# Designing a minibinder against a bacterial glutaredoxin

A surface that mixes nonpolar side chains, exposed backbone and charged groups poses a chemical problem: a binder must cover the greasy parts while finding partners for the polar groups it cuts off from water. The site studied here, on a glutaredoxin from a Deltaproteobacteria bacterium, was such a surface.

Target sequence: MARVTMYTTTVCPFCMQAKRLLRERGISYEEINVETDASLRDEMISRAAGRRTVPQIFIDDAHVGGYVELRALADRGGLAHLP

Starting minibinder, 64 residues: PSAEEIYESMRRWYRDVDPEEALEEMLRALELMPDEDSEEMRNMKEGIRLFIAELRERIRRKNQ

All structures and outcomes here were computed, with a structure prediction model rather than an experiment deciding each comparison.

In the starting model, the binder's first helix lay against the target's V11, P13 and the loop from R52 to V54. Its second helix met the target's F14, Y67 and V68, and its third reached the target's P13 and F14. Each step made one replacement in the working design, meaning the best binder found up to that point. The word position always refers to the binder.

1. The first step changed E to D at position 54, in the third helix, where the glutamate had no steady contact with the target. With this replacement applied, binding was predicted to weaken greatly, and the starting sequence remained the working design. The variant could not be placed reliably on the target. Aspartate favors helices less than glutamate does, so the fold may have suffered, but the contacts offered no explanation.

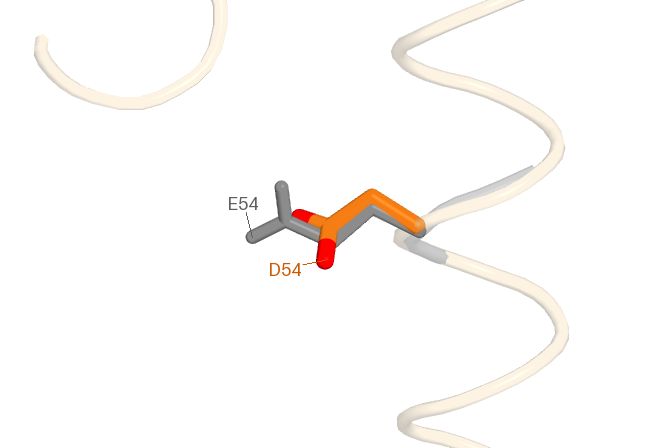
E to D at position 54, overlaid on the earlier pose, with the old side chain gray and the new one orange; target residues, blue in close-ups, were too distant to draw here. These views use one predicted model apiece and draw its polar contacts as dashes; a bond that most other predictions lack is treated as absent in the text.

2. Next came I to F at position 48, where the isoleucine packed from the third helix against the target's P13 and F14. The computed effect on binding, judged against the working design, was a large reduction, and isoleucine stayed. No trustworthy arrangement of the complex emerged. The space beside the two target rings may have been too closely fitted to accept a rigid aromatic group.

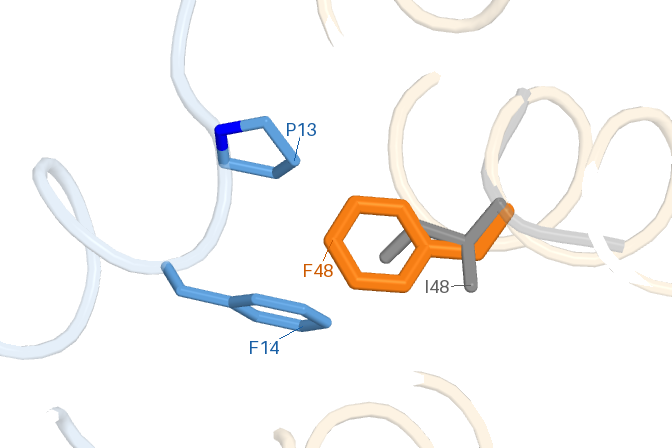
I to F at position 48, overlaid on the earlier pose, with the target's P13 and F14.

3. This step changed M to Y at position 44, a third-helix residue resting on the target's P13. With tyrosine present, the binder's hold was expected to loosen sharply, so the replacement was dropped. The model gave no dependable binding geometry. Methionine can bend around a neighbor, whereas a broad phenol ring probably could not adapt to the same space.

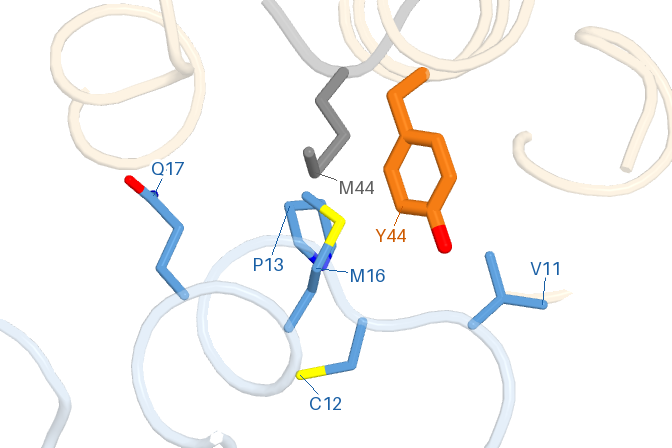
M to Y at position 44, with the target's V11, C12, P13, M16 and Q17.

4. L was changed to R at position 32, in the second helix. The leucine packed against the target's Y67, V68 and R71, and its backbone formed a hydrogen bond to that Y67. For this variant the predicted affinity improved, and it became the working design. Arginine kept the hydrogen bond and the packing on the target's V68, though not the other packing. Elsewhere, the binder's R28 gained a salt bridge to the target's E69, and the binder's P34 met the target's Q17. Less favorably, the binder's E25 approached the like-charged target E69, and the binder's V17 left the target's T53. The benefit may therefore have come from a small resettling of the whole interface.

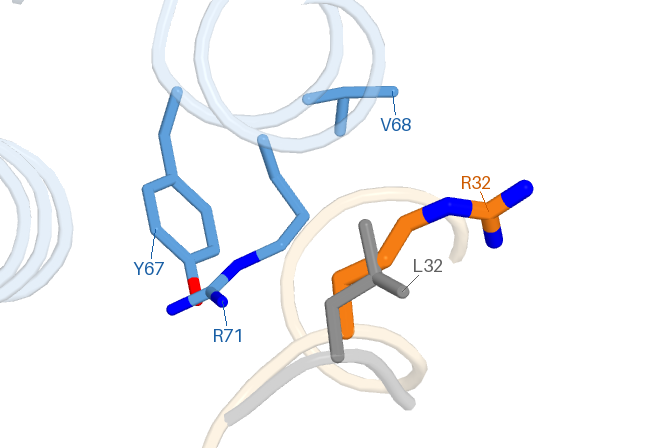
L to R at position 32, with the target's Y67, V68 and R71.

5. I was changed to M at position 48, replacing the side chain that lay against the target's P13 and F14. The variant was modelled as a far worse binder than the working design and was set aside. Its placement on the target was uncertain. Since methionine is also nonpolar and similar in size, isoleucine's branched shape probably mattered, whether for meeting the target or for supporting the binder's own fold.

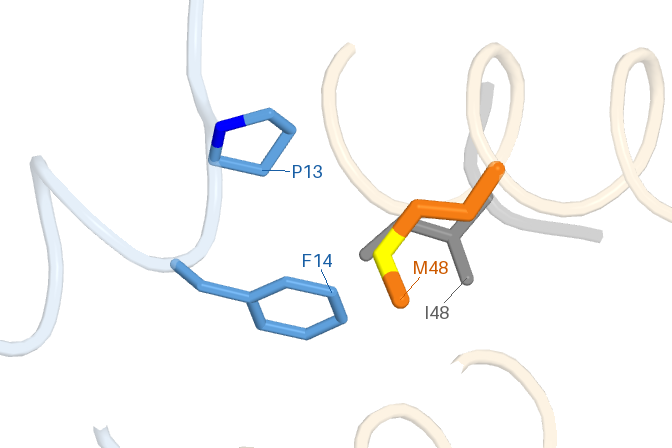
I to M at position 48, beside the target's P13 and F14.

6. R was changed to W at position 28, where the second-helix arginine packed on the target's V68 and paired with its E69. The change was predicted to hurt binding severely, and arginine was retained. The model could not settle on a complex. Tryptophan offers ample nonpolar surface but cannot form a salt bridge, so lost charge, added bulk or both were plausible causes.

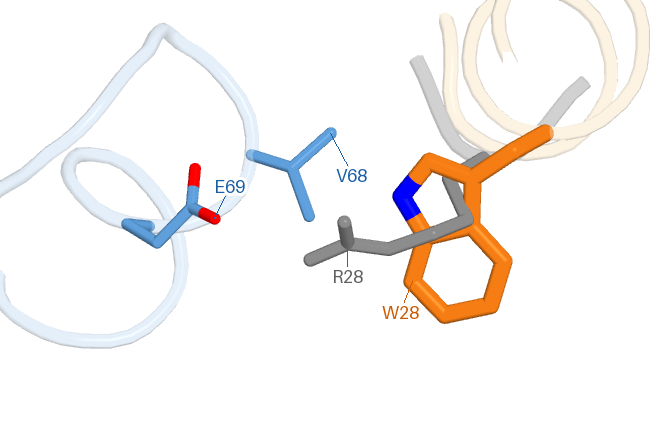
R to W at position 28, with the target's V68 and E69.

7. W was changed to L at position 13, in the first helix. The tryptophan touched the target's T9, V34, R41 and V54 and formed a hydrogen bond to the backbone of its R52. Once leucine was introduced, binding was expected to weaken markedly, and the variant was discarded. Leucine reached only the target's T9 and V54, and the binder's Y14 lost its hydrogen bond to the target's V54 backbone. The binder's E25 gained a hydrogen bond to the target's T53 and moved clear of its E69, apparently too little compensation. The indole ring seemed valuable for combining a wide packing face with a hydrogen bond donor.

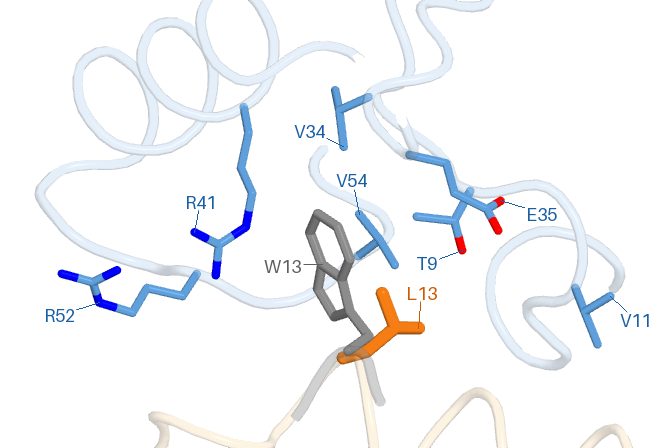
W to L at position 13, among the target's T9, V11, V34, E35, R41, R52 and V54.

8. Y was changed to F at position 14, where the first-helix tyrosine lay on the target's T53 and bonded to the backbone of its V54. Relative to the working design, the predicted effect was a steep reduction in binding, so tyrosine stayed. Phenylalanine preserved the packing but lacked the hydroxyl needed for the hydrogen bond. The binder's W13 also lost its bond to the target's R52 backbone, suggesting that the two neighboring aromatic residues held each other in register along this loop.

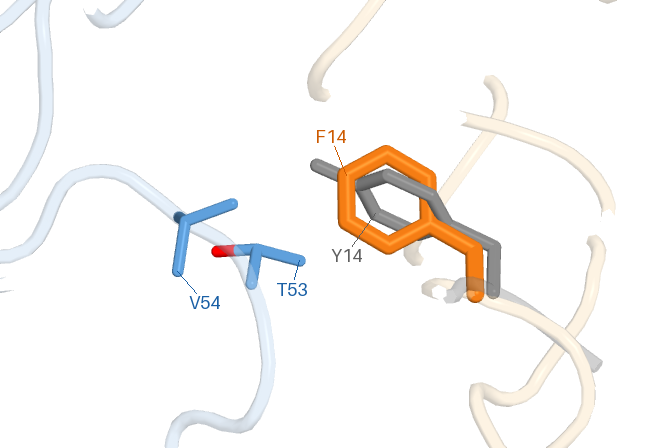
Y to F at position 14, with the target's T53 and V54.

9. V was changed to L at position 17, a loop residue that only grazed the target's R52. Provided leucine was present, the binder's hold was predicted to tighten, and this replacement joined R32 in the working design. Leucine packed against the target's R52, while the binder's E25 no longer sat near the target's E69. The longer side chain probably closed a gap, and reduced charge repulsion may have contributed.

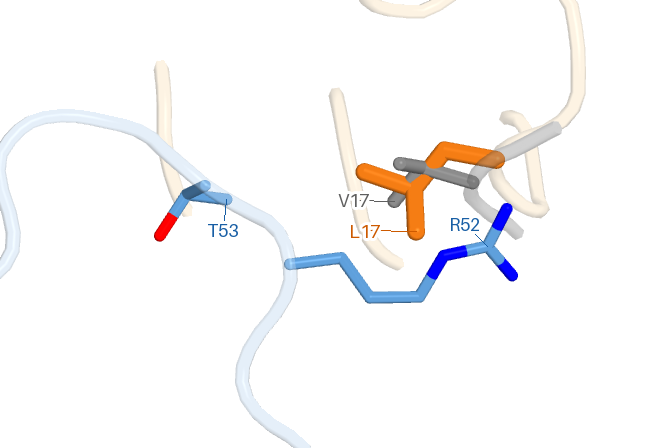
V to L at position 17, with the target's R52 and T53.

10. E was changed to L at position 25, in the second helix. At this stage the glutamate packed on the target's T53 and formed a salt bridge with its R51. The variant's computed affinity declined steeply, and glutamate was kept. Leucine scarcely reached the target's T53, and the binder's L17 lost its packing on the target's R52. The binder's R28 moved away from the like-charged target R51 but also lost its salt bridge to the target's E69. A branched, wholly nonpolar side chain seemed poorly suited to this polar stretch of loop.

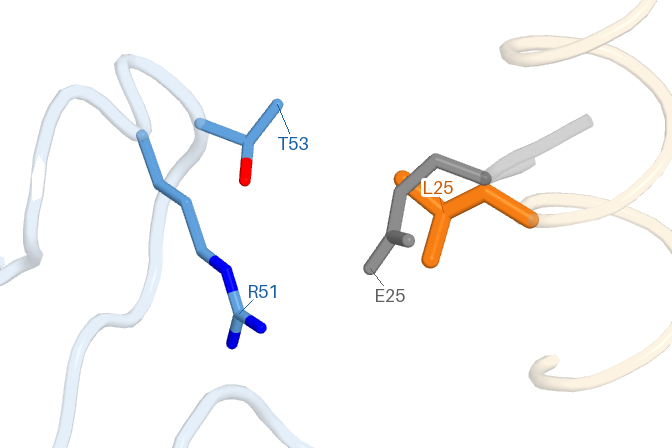
E to L at position 25, with the target's R51 and T53.

11. A was changed to G at position 29, where the second-helix alanine packed against the target's F14. The variant was predicted to be a better binder than the working design, so G29 was carried forward with L17 and R32. Glycine made only glancing contact with the target's F14, Y67 and V68, and no new interaction explained the gain. Removing the methyl group may have eased a tight fit enough to offset glycine's usual cost in a helix.

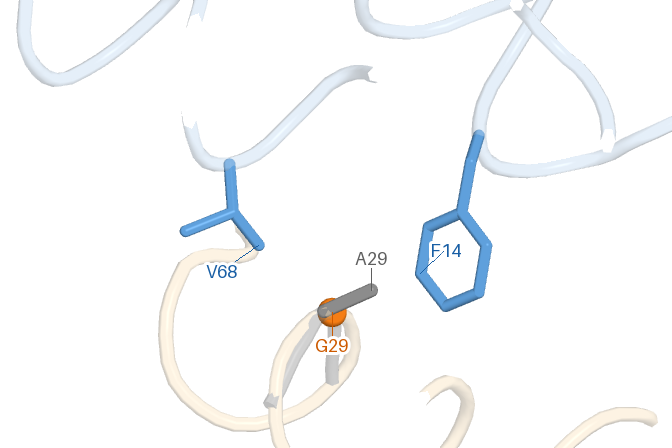
A to G at position 29, with the target's F14 and V68.

12. E was changed to Q at position 5, a first-helix residue that just brushed the target's V11. The change was neutral for predicted binding and was not adopted. Glutamine made the same faint contact, suggesting that the negative charge contributed little at this edge of the interface.

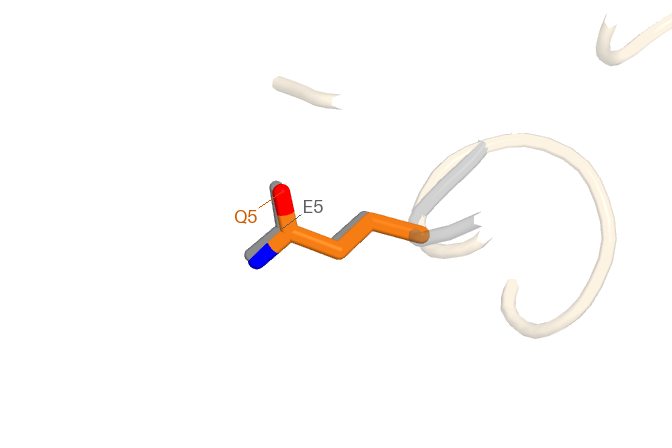
E to Q at position 5, with no target residue near enough to be drawn.

13. M was changed to R at position 26, where the second-helix methionine rested against the target's F14. With arginine in place, binding was expected to weaken drastically, and methionine remained. The prediction yielded no reliable docking arrangement. A likely reason was the cost of removing a charged group from water and placing it in a nonpolar contact.

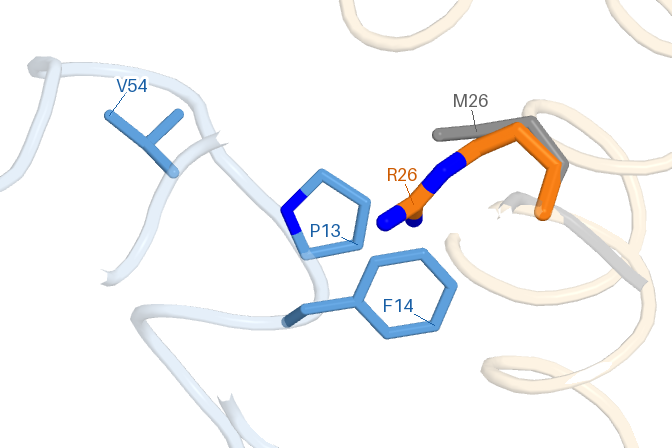
M to R at position 26, overlaid on the earlier pose, with the target's P13, F14 and V54.

14. R was changed to E at position 12, where the first-helix arginine formed a salt bridge with the target's E35. Judged against the working design, the computed effect on binding was neutral, and arginine stayed. Glutamate made no lasting target contact. Salt bridges open to water often contribute little, which may explain why even a charge reversal was tolerated.

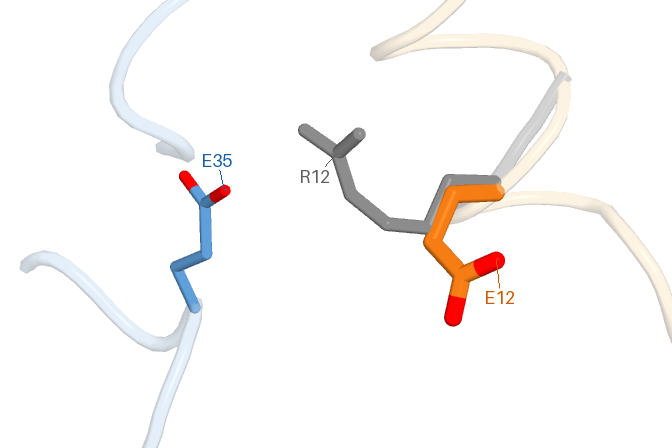
R to E at position 12, with the target's E35.

15. Y was changed to K at position 14, replacing the ring that packed on the target's T53 and bonded to its V54 backbone. With lysine present, the binder's modelled hold loosened greatly, and the variant was rejected. Lysine only skimmed the target's T53, and the binder's W13 lost its packing on the target's V34 and R41, although the binder's R32 gained packing on the target's Y67. Taken with step 8, this suggested that the site needed both the ring and its hydroxyl.

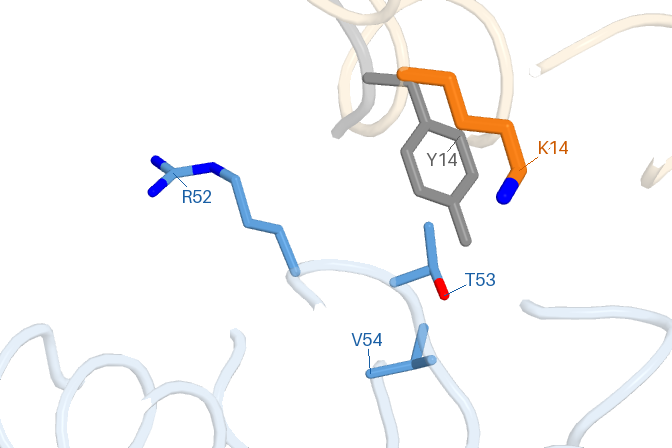
Y to K at position 14, with the target's R52, T53 and V54.

16. E was changed to Y at position 25, where the glutamate's only steady contact was now packing on the target's T53. For this variant the predicted affinity held steady, leaving the working design unchanged. Tyrosine packed on the target's F14 and T53 and formed a hydrogen bond to its V54 backbone, yet these additions brought no net gain. Compared with leucine in step 10, the result suggested that reach and a polar tip mattered more than negative charge.

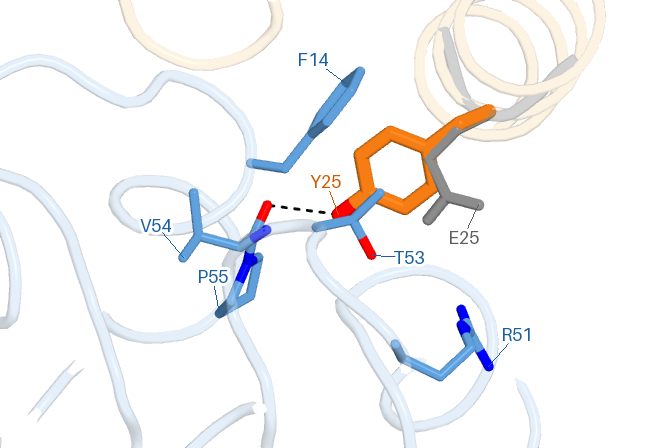
E to Y at position 25, with the target's F14, R51, T53, V54 and P55.

17. M was changed to N at position 10, where the first-helix methionine packed on the target's P13. The variant was modelled as about as good a binder as the working design and was not taken forward. Asparagine hardly touched the proline. Other binder residues also covered it, perhaps making this particular contact dispensable.

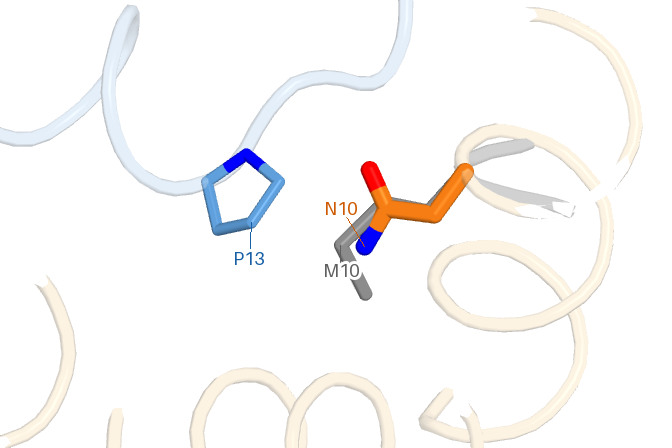
M to N at position 10, with the target's P13.

18. I was changed to R at position 48, where isoleucine still met the target's P13 and F14. The change was computed to hurt binding badly, and isoleucine was retained. No convincing bound structure resulted. Like phenylalanine and methionine, arginine lacked isoleucine's compact shape, and its charge probably added a further penalty on this nonpolar patch.

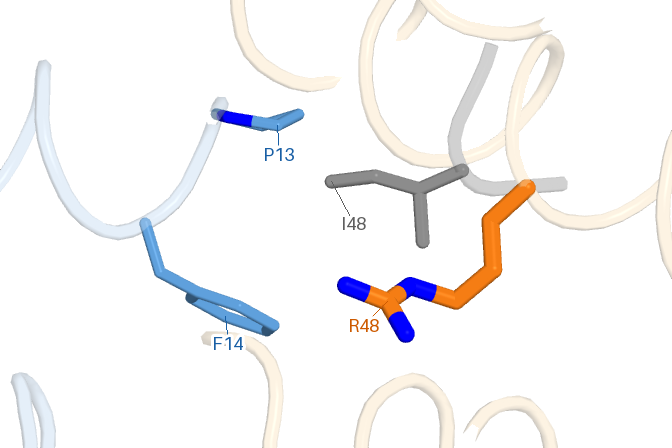
I to R at position 48, with the target's P13 and F14.

19. E was changed to R at position 5, where glutamate lightly touched the target's V11. With this replacement applied, binding was expected to persist essentially unchanged, so glutamate stayed. Arginine did pack against the valine, but the similar results for negative, neutral and positive side chains implied that this position had little influence.

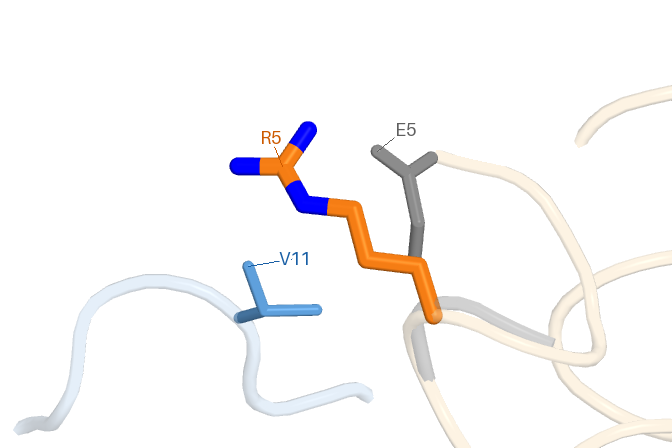
E to R at position 5, with the target's V11.

The best design overall was the one reached at step 11, combining L to R at position 32, V to L at position 17 and A to G at position 29. It was predicted to bind far better than the start, and its interface was modelled with confidence.

Final sequence: PSAEEIYESMRRWYRDLDPEEALEEMLRGLERMPDEDSEEMRNMKEGIRLFIAELRERIRRKNQ

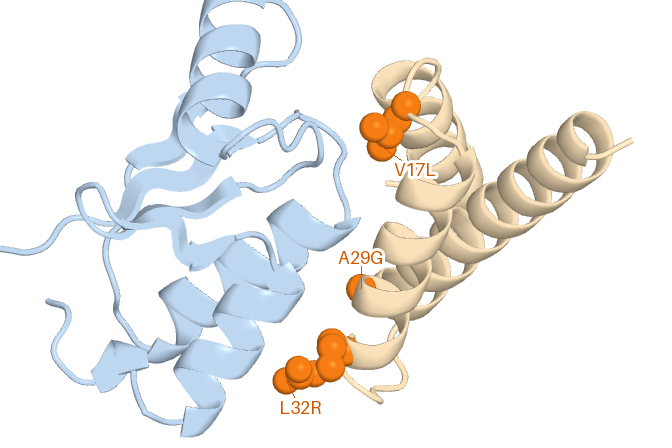
The whole final complex, with the target pale blue, the binder pale orange and the side chains that differ from the start shown as orange spheres.

The predictions favored a binder that engaged the target's R52 to V54 loop with aromatic side chains able to form hydrogen bonds to its backbone: tryptophan at position 13 and tyrosine at position 14. Nearby, they preferred leucine to valine at position 17, and a polar-tipped glutamate or tyrosine to leucine at position 25. Around the target's P13 and F14, they favored closely fitted nonpolar residues, namely methionine at positions 26 and 44 and isoleucine at position 48, with glycine at position 29.

Along the target helix bearing V68, the predictions favored arginine at positions 28 and 32. In the final model the former paired with the target's E69, while the latter paired with its D75 despite lying near its like-charged R71. Positions 5, 10 and 12 tolerated the replacements tried. The changes to avoid were removing the hydrogen bond donors or rings at positions 13 and 14, putting aromatic bulk or charge in place of the fitted nonpolar residues, and trading the arginine at position 28 for tryptophan. Even conservative replacements were costly in the predictions, both within the interface at position 48 and outside it at position 54.